Interviewer: How does an antibody cover greasy side chains while satisfying the charged and polar groups beside them? That is the problem at this site on a DUF2442 domain-containing protein from Hyphomicrobiales.

The target sequence is: MTEIVAIQSAEPVIFGVLKIVWSDGFEGVVDLRPLIAKGEMFEFLRAAPARFATVQREPYGHKIFWLDDQGDEIDFGSSSLRQRAERQAGLLHLAS

The starting antibody Fv is: VH: EVQLVQSGAEVKKPGSSVKVSCKASGGTYSDLNVSWVRQAPGQGLEWMGAIITGFDLINYAQKFQGRVTITADESTSTAYMELSSLRSEDTAVYYCARSNAAKGRFYYWGQGTLVTVSS VL: NFMLTQPHSVSESPGKTVTISCTRSSGNIRDGYVQWYQQRPGSAPTTVIYEDNKRPSGVPDRFSGSIDSSSNSASLTISGLKTEDEADYYCQSEDRRNSTKIFGGGTKLTVL

Predicted structure:
Amino acid sequence: MTEIVAIQSAEPVIFGVLKIVWSDGFEGVVDLRPLIAKGEMFEFLRAAPARFATVQREPYGHKIFWLDDQGDEIDFGSSSLRQRAERQAGLLHLAS
Amino acid sequence: EVQLVQSGAEVKKPGSSVKVSCKASGGTYSDLNVSWVRQAPGQGLEWMGAIITGFDLINYAQKFQGRVTITADESTSTAYMELSSLRSEDTAVYYCARSNAAKGRFYYWGQGTLVTVSS
Amino acid sequence: NFMLTQPHSVSESPGKTVTISCTRSSGNIRDGYVQWYQQRPGSAPTTVIYEDNKRPSGVPDRFSGSIDSSSNSASLTISGLKTEDEADYYCQSEDRRNSTKIFGGGTKLTVL
Repeated sequence: MTEIVAIQSAEPVIFGVLKIVWSDGFEGVVDLRPLIAKGEMFEFLRAAPARFATVQREPYGHKIFWLDDQGDEIDFGSSSLRQRAERQAGLLHLAS
Repeated sequence: EVQLVQSGAEVKKPGSSVKVSCKASGGTYSDLNVSWVRQAPGQGLEWMGAIITGFDLINYAQKFQGRVTITADESTSTAYMELSSLRSEDTAVYYCARSNAAKGRFYYWGQGTLVTVSS
Repeated sequence: NFMLTQPHSVSESPGKTVTISCTRSSGNIRDGYVQWYQQRPGSAPTTVIYEDNKRPSGVPDRFSGSIDSSSNSASLTISGLKTEDEADYYCQSEDRRNSTKIFGGGTKLTVL
């Protein structure tokens, strides 16, 4: 039986970069800077970088999110973050 | 408001390939989260695969692995699905479904593209 | 991957309440969000419930979603049934082990 991959924690490392721990024990660093740099929806983070640290985890670990200036959730899902983290870890392995 | 417009219906012979496009209009995305879902006549919805361009991720359903290729062109806000080695069982309406991953909690669906595979 | 099992069809009278079940065959129903789609004949699907129990803007509050961990299932409940609710309904979840989307087989709702 494959383990459930829910987000246990998400901590900012630097602006746009999170360290994430999943329920199966996997830990990964996820670089969101390419997405944050381009989207109009992320302007509130670019304009006030300290707000990146206000990231919240949904209680079941399905997603992380920020609240924008309108109170809307700007979010990333656990499965997309995990796949990104695994791809980034695989790229680092190949480059070492 | 985002609208998804798919390419027109196609009639194909067995063994050939089809490429369906899905263009977002009326909005701008920083990334694309697009799933492809098909529906054979009288049947249910079947997920084929998805692309998430911001994460450089492409996932295919096992059933279609090796026959389906999903791509996207962010500059034109267009996603593509190509299905090769067509068989009569591939006759279906092909839908794209997109989300605004940062704000949207539900998919926008294209109008569907009928692909008919016959001799 | 797991399967999502829905009843093939359900029927109920206008003004009444119907519940459509969606049972997950393995793993826990709470391991991924459940969406519900409505498809009228000849039309593309539309989302009526996302993230288990949330409604998109414009979807009436008589549509509700719920999760029952004890039966490992999700449910779509439609109260105050209207003839316009006659459609096919599909549940959908994600297999987070391999990031695939899984659809239920669909339920034809007839409003008599």

Designer: The structures and effects here come from computer prediction, with no binding measurements behind them. H: and L: mark the binder's heavy and light chains, and target residues have no prefix. Numbering is sequential along each chain.

Interviewer: H:Phe55, in CDR-H2, lies against Leu32, Leu35, Phe76, Ser80, Leu81 and Arg84. Does changing it to Asn do anything to binding?

Designer: Yes, it weakens predicted binding, and the model cannot place the binder reliably. A small polar amide is probably a poor substitute for a ring in this largely hydrophobic patch. The start remains our baseline, the best design so far.

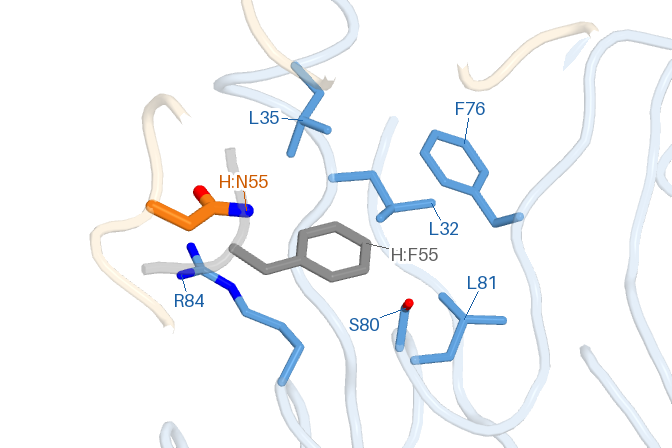
H:Phe55 to Asn, overlaid on the baseline pose near Leu35, Phe76 and Leu81, with the old side chain gray, the new one orange and target residues blue. These views use one predicted model apiece and draw its polar contacts as dashes; the text counts only contacts that most of the models share.

Interviewer: H:Arg105 forms a salt bridge with Asp75, while L:Arg96 hydrogen-bonds to His62, Ser78 and the Val5 backbone. With H:Arg105 to His and L:Arg96 to Asp, does the variant retain less affinity?

Designer: Yes, far less is predicted, and no dependable pose emerges. Losing either arginine's polar contacts could be responsible.

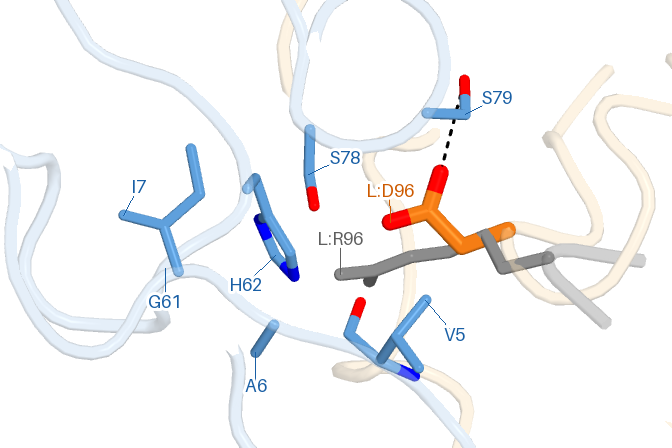
L:Arg96 to Asp, near Val5, His62 and Ser78.

Interviewer: L:Ser99, in CDR-L3, hydrogen-bonds to Gln83. Tell me whether L:Ser99 to Asn affects binding.

Designer: It seems to: predicted binding improves, and this becomes the baseline. Asn hydrogen-bonds to Ser80 as well as Gln83, and rests against Ser79 and Gln83. Ser79 also trades its bond with L:Glu94 for one with the L:Arg96 backbone. The longer amide probably reaches this polar helix better.

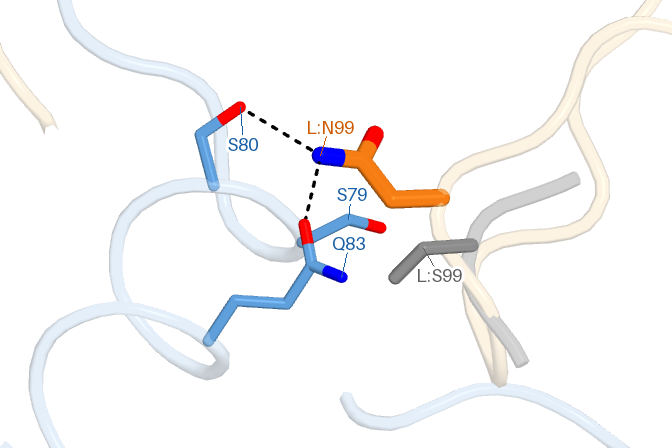
L:Ser99 to Asn, beside Ser79, Ser80 and Gln83.

Interviewer: H:Phe55 occupies the hydrophobic patch, and H:Ala101, in CDR-H3, touches Met41. Do H:Phe55 to Ile and H:Ala101 to Ser change anything?

Designer: Yes, they greatly weaken modelled binding and leave the pose uncertain. Ile may not fill the ring's space, and Ser may suit Met41 less, but their effects are not separated.

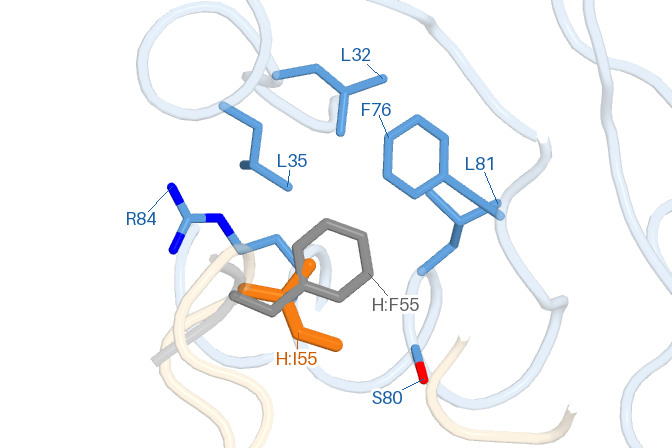
H:Phe55 to Ile, overlaid on the baseline pose near Leu35, Phe76 and Leu81.

Interviewer: H:Ser30, in CDR-H1, only grazes Lys38. Does H:Ser30 to Leu lower affinity?

Designer: No, predicted affinity is about the same, and the baseline keeps Ser. Leu finds no lasting partner, so its greasy surface probably goes unused.

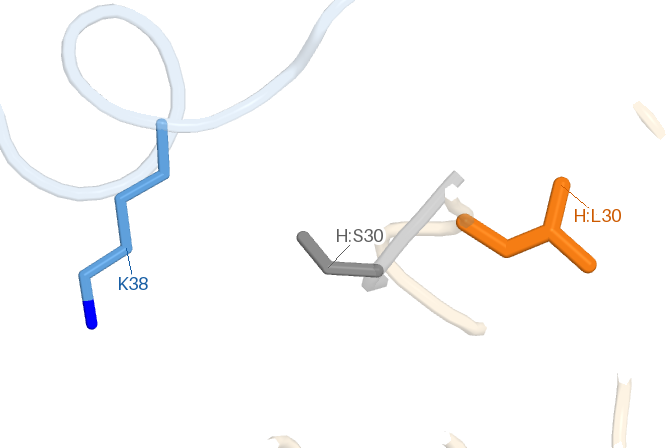
H:Ser30 to Leu, with Lys38.

Interviewer: H:Asp31 lightly brushes Leu35 and Met41, and H:Phe55 also meets Leu35 in its patch. Tell me whether H:Asp31 to Ala with H:Phe55 to Ile matters.

Designer: It seems to: computed binding weakens sharply, with no trustworthy placement. The missing ring is again a suspect, though the Ala may contribute.

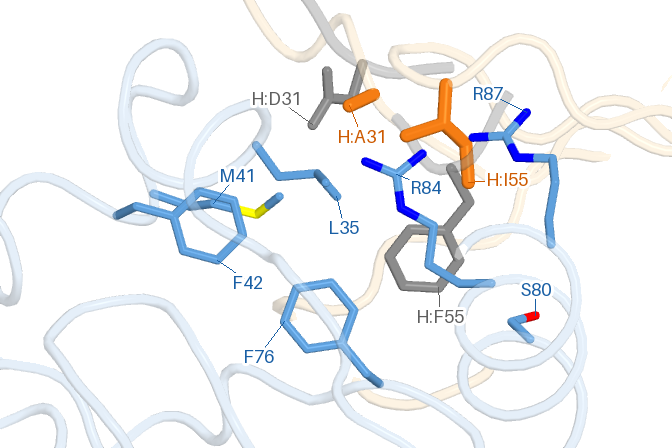
H:Phe55 to Ile and H:Asp31 to Ala, overlaid on the baseline pose near Leu35, Met41 and Phe76.

Interviewer: L:Asp31 touches Ile4, and L:Arg97 lies against Glu3. Do L:Asp31 to Lys and L:Arg97 to Gln do anything to binding?

Designer: Yes, predicted binding is much weaker. Lys still touches Ile4, while Gln only skims Thr2. Elsewhere, H:Leu57 loses its packing against Ser80, and L:Arg96 and L:Asn99 lose contacts with Ser79. The altered charges may shift how the binder sits.

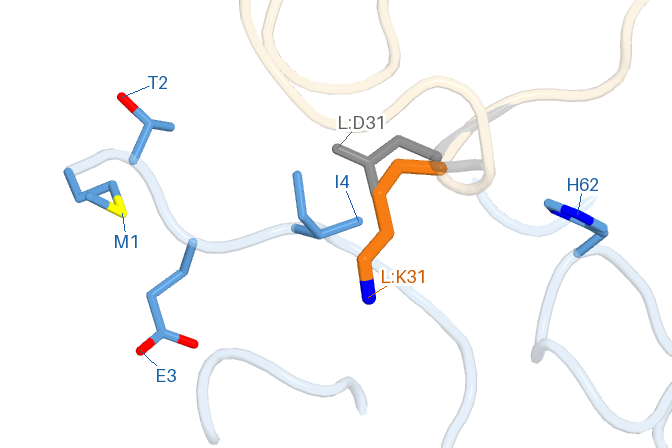
L:Asp31 to Lys, near Glu3, Ile4 and His62.

Interviewer: In the baseline, L:Arg96 engages His62 and Ser79, and H:Phe55 covers its patch. Does H:Phe55 to Ile with L:Arg96 to Gly leave less affinity?

Designer: Yes, far less in the prediction, and the pose is unresolved. Stripping large side chains from separate parts of the interface probably removes too much support.

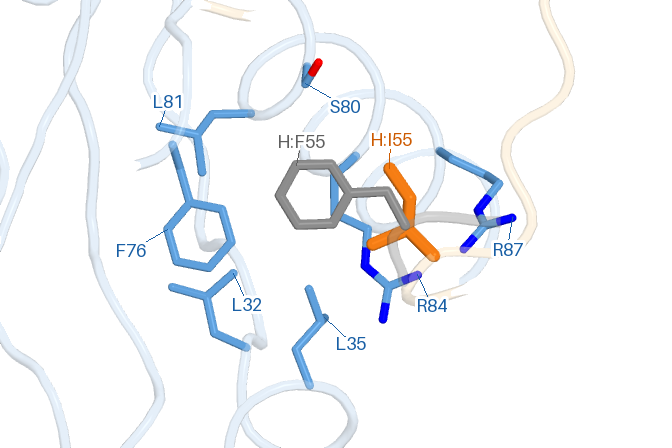
H:Phe55 to Ile, overlaid on the baseline pose near Leu35, Phe76 and Arg84.

Interviewer: L:Tyr33, in CDR-L1, rests against His62 and Lys63. Tell me whether L:Tyr33 to Leu affects binding.

Designer: It doesn't appear to in the model, so Tyr stays. Leu keeps the His62 contact but not Lys63, suggesting that a nonaromatic side chain can do the useful packing.

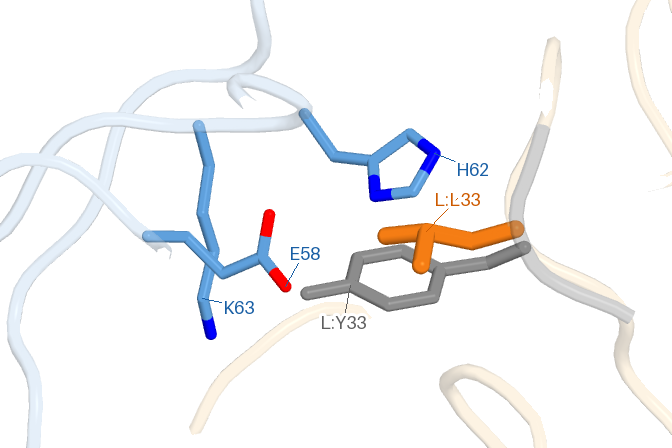
L:Tyr33 to Leu, near Glu58, His62 and Lys63.

Interviewer: Take H:Phe55 to Ile, at the hydrophobic patch, with L:Asp31 to Asn, beside Ile4. Is there any effect?

Designer: Yes, a large loss of predicted binding, with no reliable pose. Every variant carrying this Ile fares badly, which points toward the ring, although that edit never appears alone.

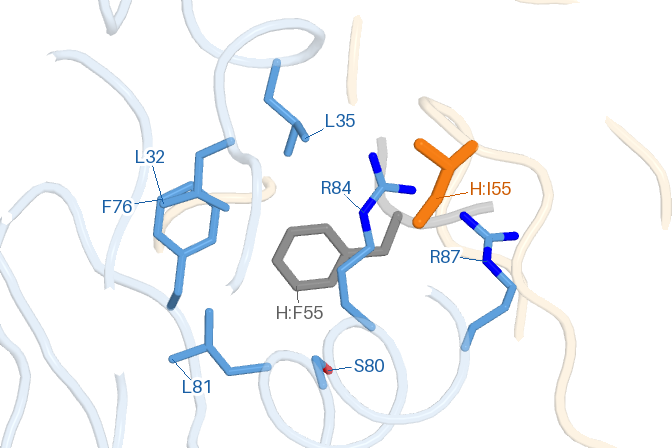
H:Phe55 to Ile, overlaid on the baseline pose near Leu32, Phe76 and Leu81.

Interviewer: L:Asn28 has no consistent contact with the target. Does L:Asn28 to Asp cost affinity?

Designer: No, expected affinity is about level, and the edit is not kept. Asp finds no steady partner either. L:Arg30 loses its contact with Tyr60, apparently at little cost.

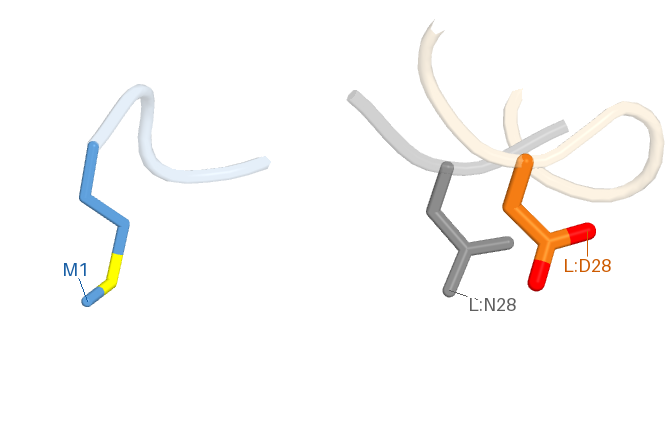
L:Asn28 to Asp, with Met1.

Interviewer: H:Ala101 touches Met41, and L:Gly32 just reaches His62. Tell me whether H:Ala101 to Lys with L:Gly32 to Ala affects binding.

Designer: It seems to: modelled binding weakens. Both positions keep those contacts, but L:Arg96 stops packing against His62 and changes its bond to Ser79, while L:Asn99 no longer rests against Ser79. Added bulk at either position may displace CDR-L3.

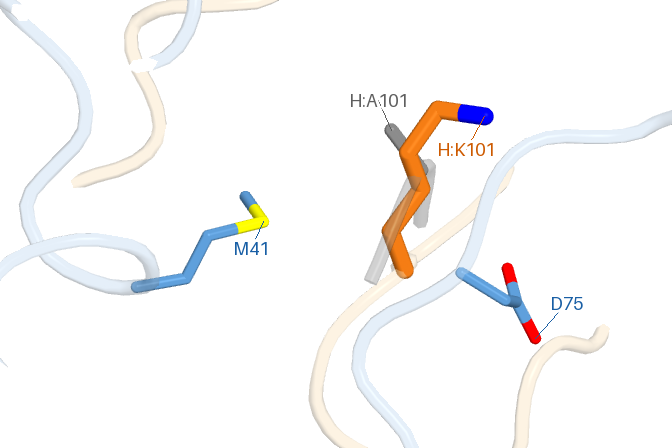
H:Ala101 to Lys, near Met41 and Asp75.

Interviewer: H:Gly54 scarcely meets Leu35 and Arg84, and L:Arg97 lies against Glu3. Do H:Gly54 to Leu and L:Arg97 to Leu do anything?

Designer: Yes, they greatly strengthen predicted binding, and both enter the baseline. H:Leu54 nestles against Leu35 and Phe42, while L:Leu97 only grazes Glu3. L:Asn99 gains a hydrogen bond to Ser79, though H:Phe55 loses Leu32 and its backbone bond to Arg84, and H:Asp56 loses its Arg84 salt bridge. Burying more hydrophobic surface is a plausible reason for the gain, but neither edit is isolated.

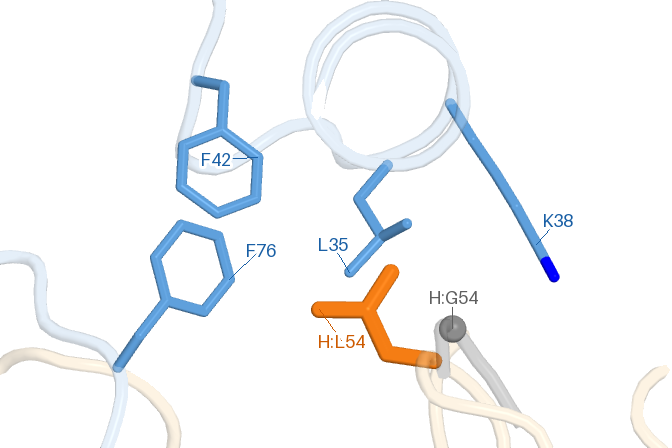
H:Gly54 to Leu, near Leu35, Phe42 and Phe76.

Interviewer: H:Leu57 lies against Ser80 and Gln83, and L:Asp31 against Ile4. With H:Leu57 to Tyr and L:Asp31 to Thr, is affinity below the new baseline's?

Designer: Yes, it is predicted to be far below, and the binder's placement is uncertain. Tyr may crowd the helix, or the lost Asp may matter.

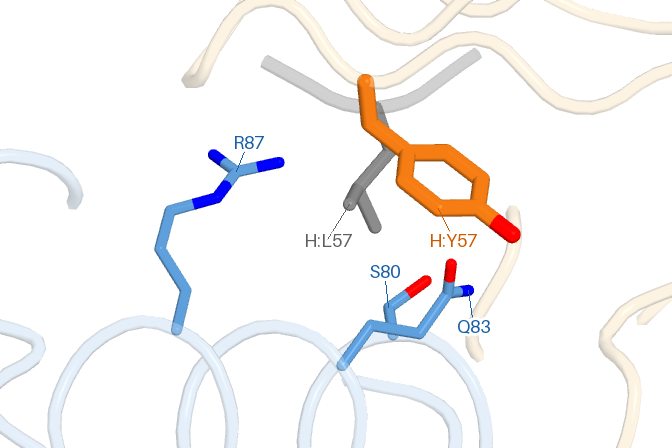
H:Leu57 to Tyr, overlaid on the baseline pose near Ser80, Gln83 and Arg87.

Interviewer: H:Ser30 now brushes Glu40, and H:Leu54 spans Leu35 and Phe42. Tell me whether H:Ser30 to Thr with H:Leu54 to Val affects binding.

Designer: It seems to: computed binding falls steeply. Thr grazes Lys38, and Val keeps Leu35 but misses Phe42. Salt bridges from H:Glu74 to Lys38 and H:Lys103 to Asp72 also disappear. Val's shorter reach is a likely cause, though Thr cannot be excluded.

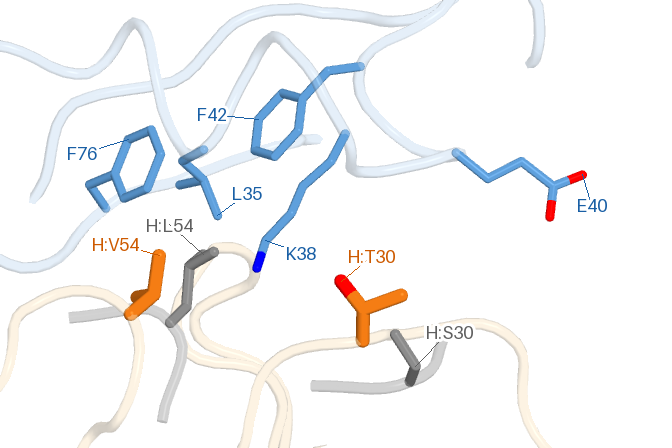
H:Leu54 to Val and H:Ser30 to Thr, near Leu35, Lys38, Glu40 and Phe42.

Interviewer: Does H:Leu57 to Phe alone, where Leu meets Ser80 and Gln83, do anything to binding?

Designer: Yes, it weakens predicted binding greatly. Phe keeps those neighbours and adds Arg84 and Arg87, but the H:Glu74 bridge to Lys38 and the L:Asn99 bond to Ser79 are lost. The ring may push the binder out of register, which would fit the Tyr variant too.

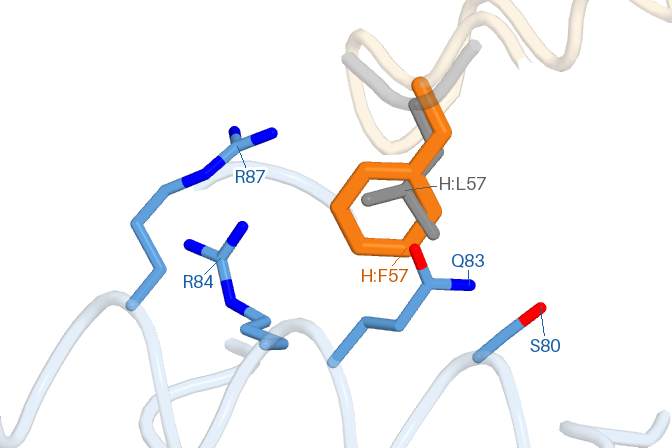
H:Leu57 to Phe, beside Ser80, Gln83, Arg84 and Arg87.

Interviewer: L:Tyr33 touches His62 and Lys63. L:Arg96 lies along Val5, His62 and Ser78, hydrogen-bonding to His62. Do L:Tyr33 to Phe and L:Arg96 to Val leave less affinity?

Designer: Yes, much less is predicted, with no convincing pose. Since L:Tyr33 tolerates Leu on an earlier baseline, I suspect the lost arginine, whose reach and side-chain hydrogen bonding Val lacks.

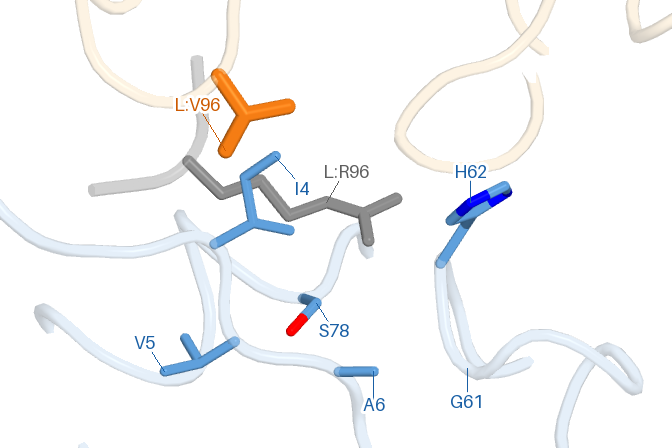
L:Arg96 to Val, near Val5, His62 and Ser78.

Interviewer: Which design comes out best overall?

Designer: The one combining L:Ser99 to Asn, H:Gly54 to Leu and L:Arg97 to Leu, which is predicted to bind far better than the start.

Its sequence is: VH: EVQLVQSGAEVKKPGSSVKVSCKASGGTYSDLNVSWVRQAPGQGLEWMGAIITLFDLINYAQKFQGRVTITADESTSTAYMELSSLRSEDTAVYYCARSNAAKGRFYYWGQGTLVTVSS VL: NFMLTQPHSVSESPGKTVTISCTRSSGNIRDGYVQWYQQRPGSAPTTVIYEDNKRPSGVPDRFSGSIDSSSNSASLTISGLKTEDEADYYCQSEDRLNNTKIFGGGTKLTVL

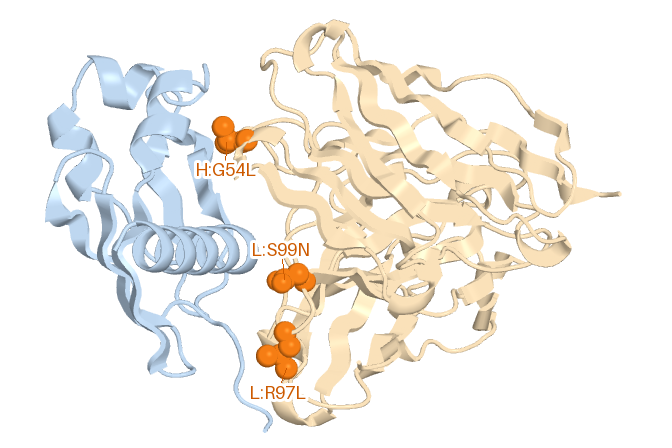
The whole final complex, with the target pale blue, the binder pale orange and side chains that differ from the start as orange spheres.

Interviewer: What does this target want from a binder?

Designer: The predictions favor a hydrophobic CDR-H2 of the proper shape: an aromatic H:Phe55 against Leu35, Phe76 and Leu81, an H:Leu54 long enough to reach Phe42, and an aliphatic H:Leu57 against the helix.

They also favor polar partners nearby, with the L:Asn99 amide at Ser79 and Gln83 and the long L:Arg96 at His62. H:Lys103 and H:Arg105 supply positive charge opposite Asp72 and Asp75. Support for H:Leu54 and both arginines comes from paired edits, and for the lysine from contacts alone.

H:Ser30, L:Asn28 and L:Tyr33 each tolerate a substitution. The predictions argue against removing the H:Phe55 ring, putting a ring in place of H:Leu57, and probably shortening H:Leu54 or L:Arg96. Extra local contact seems to help only when the rest of the interface can accommodate it.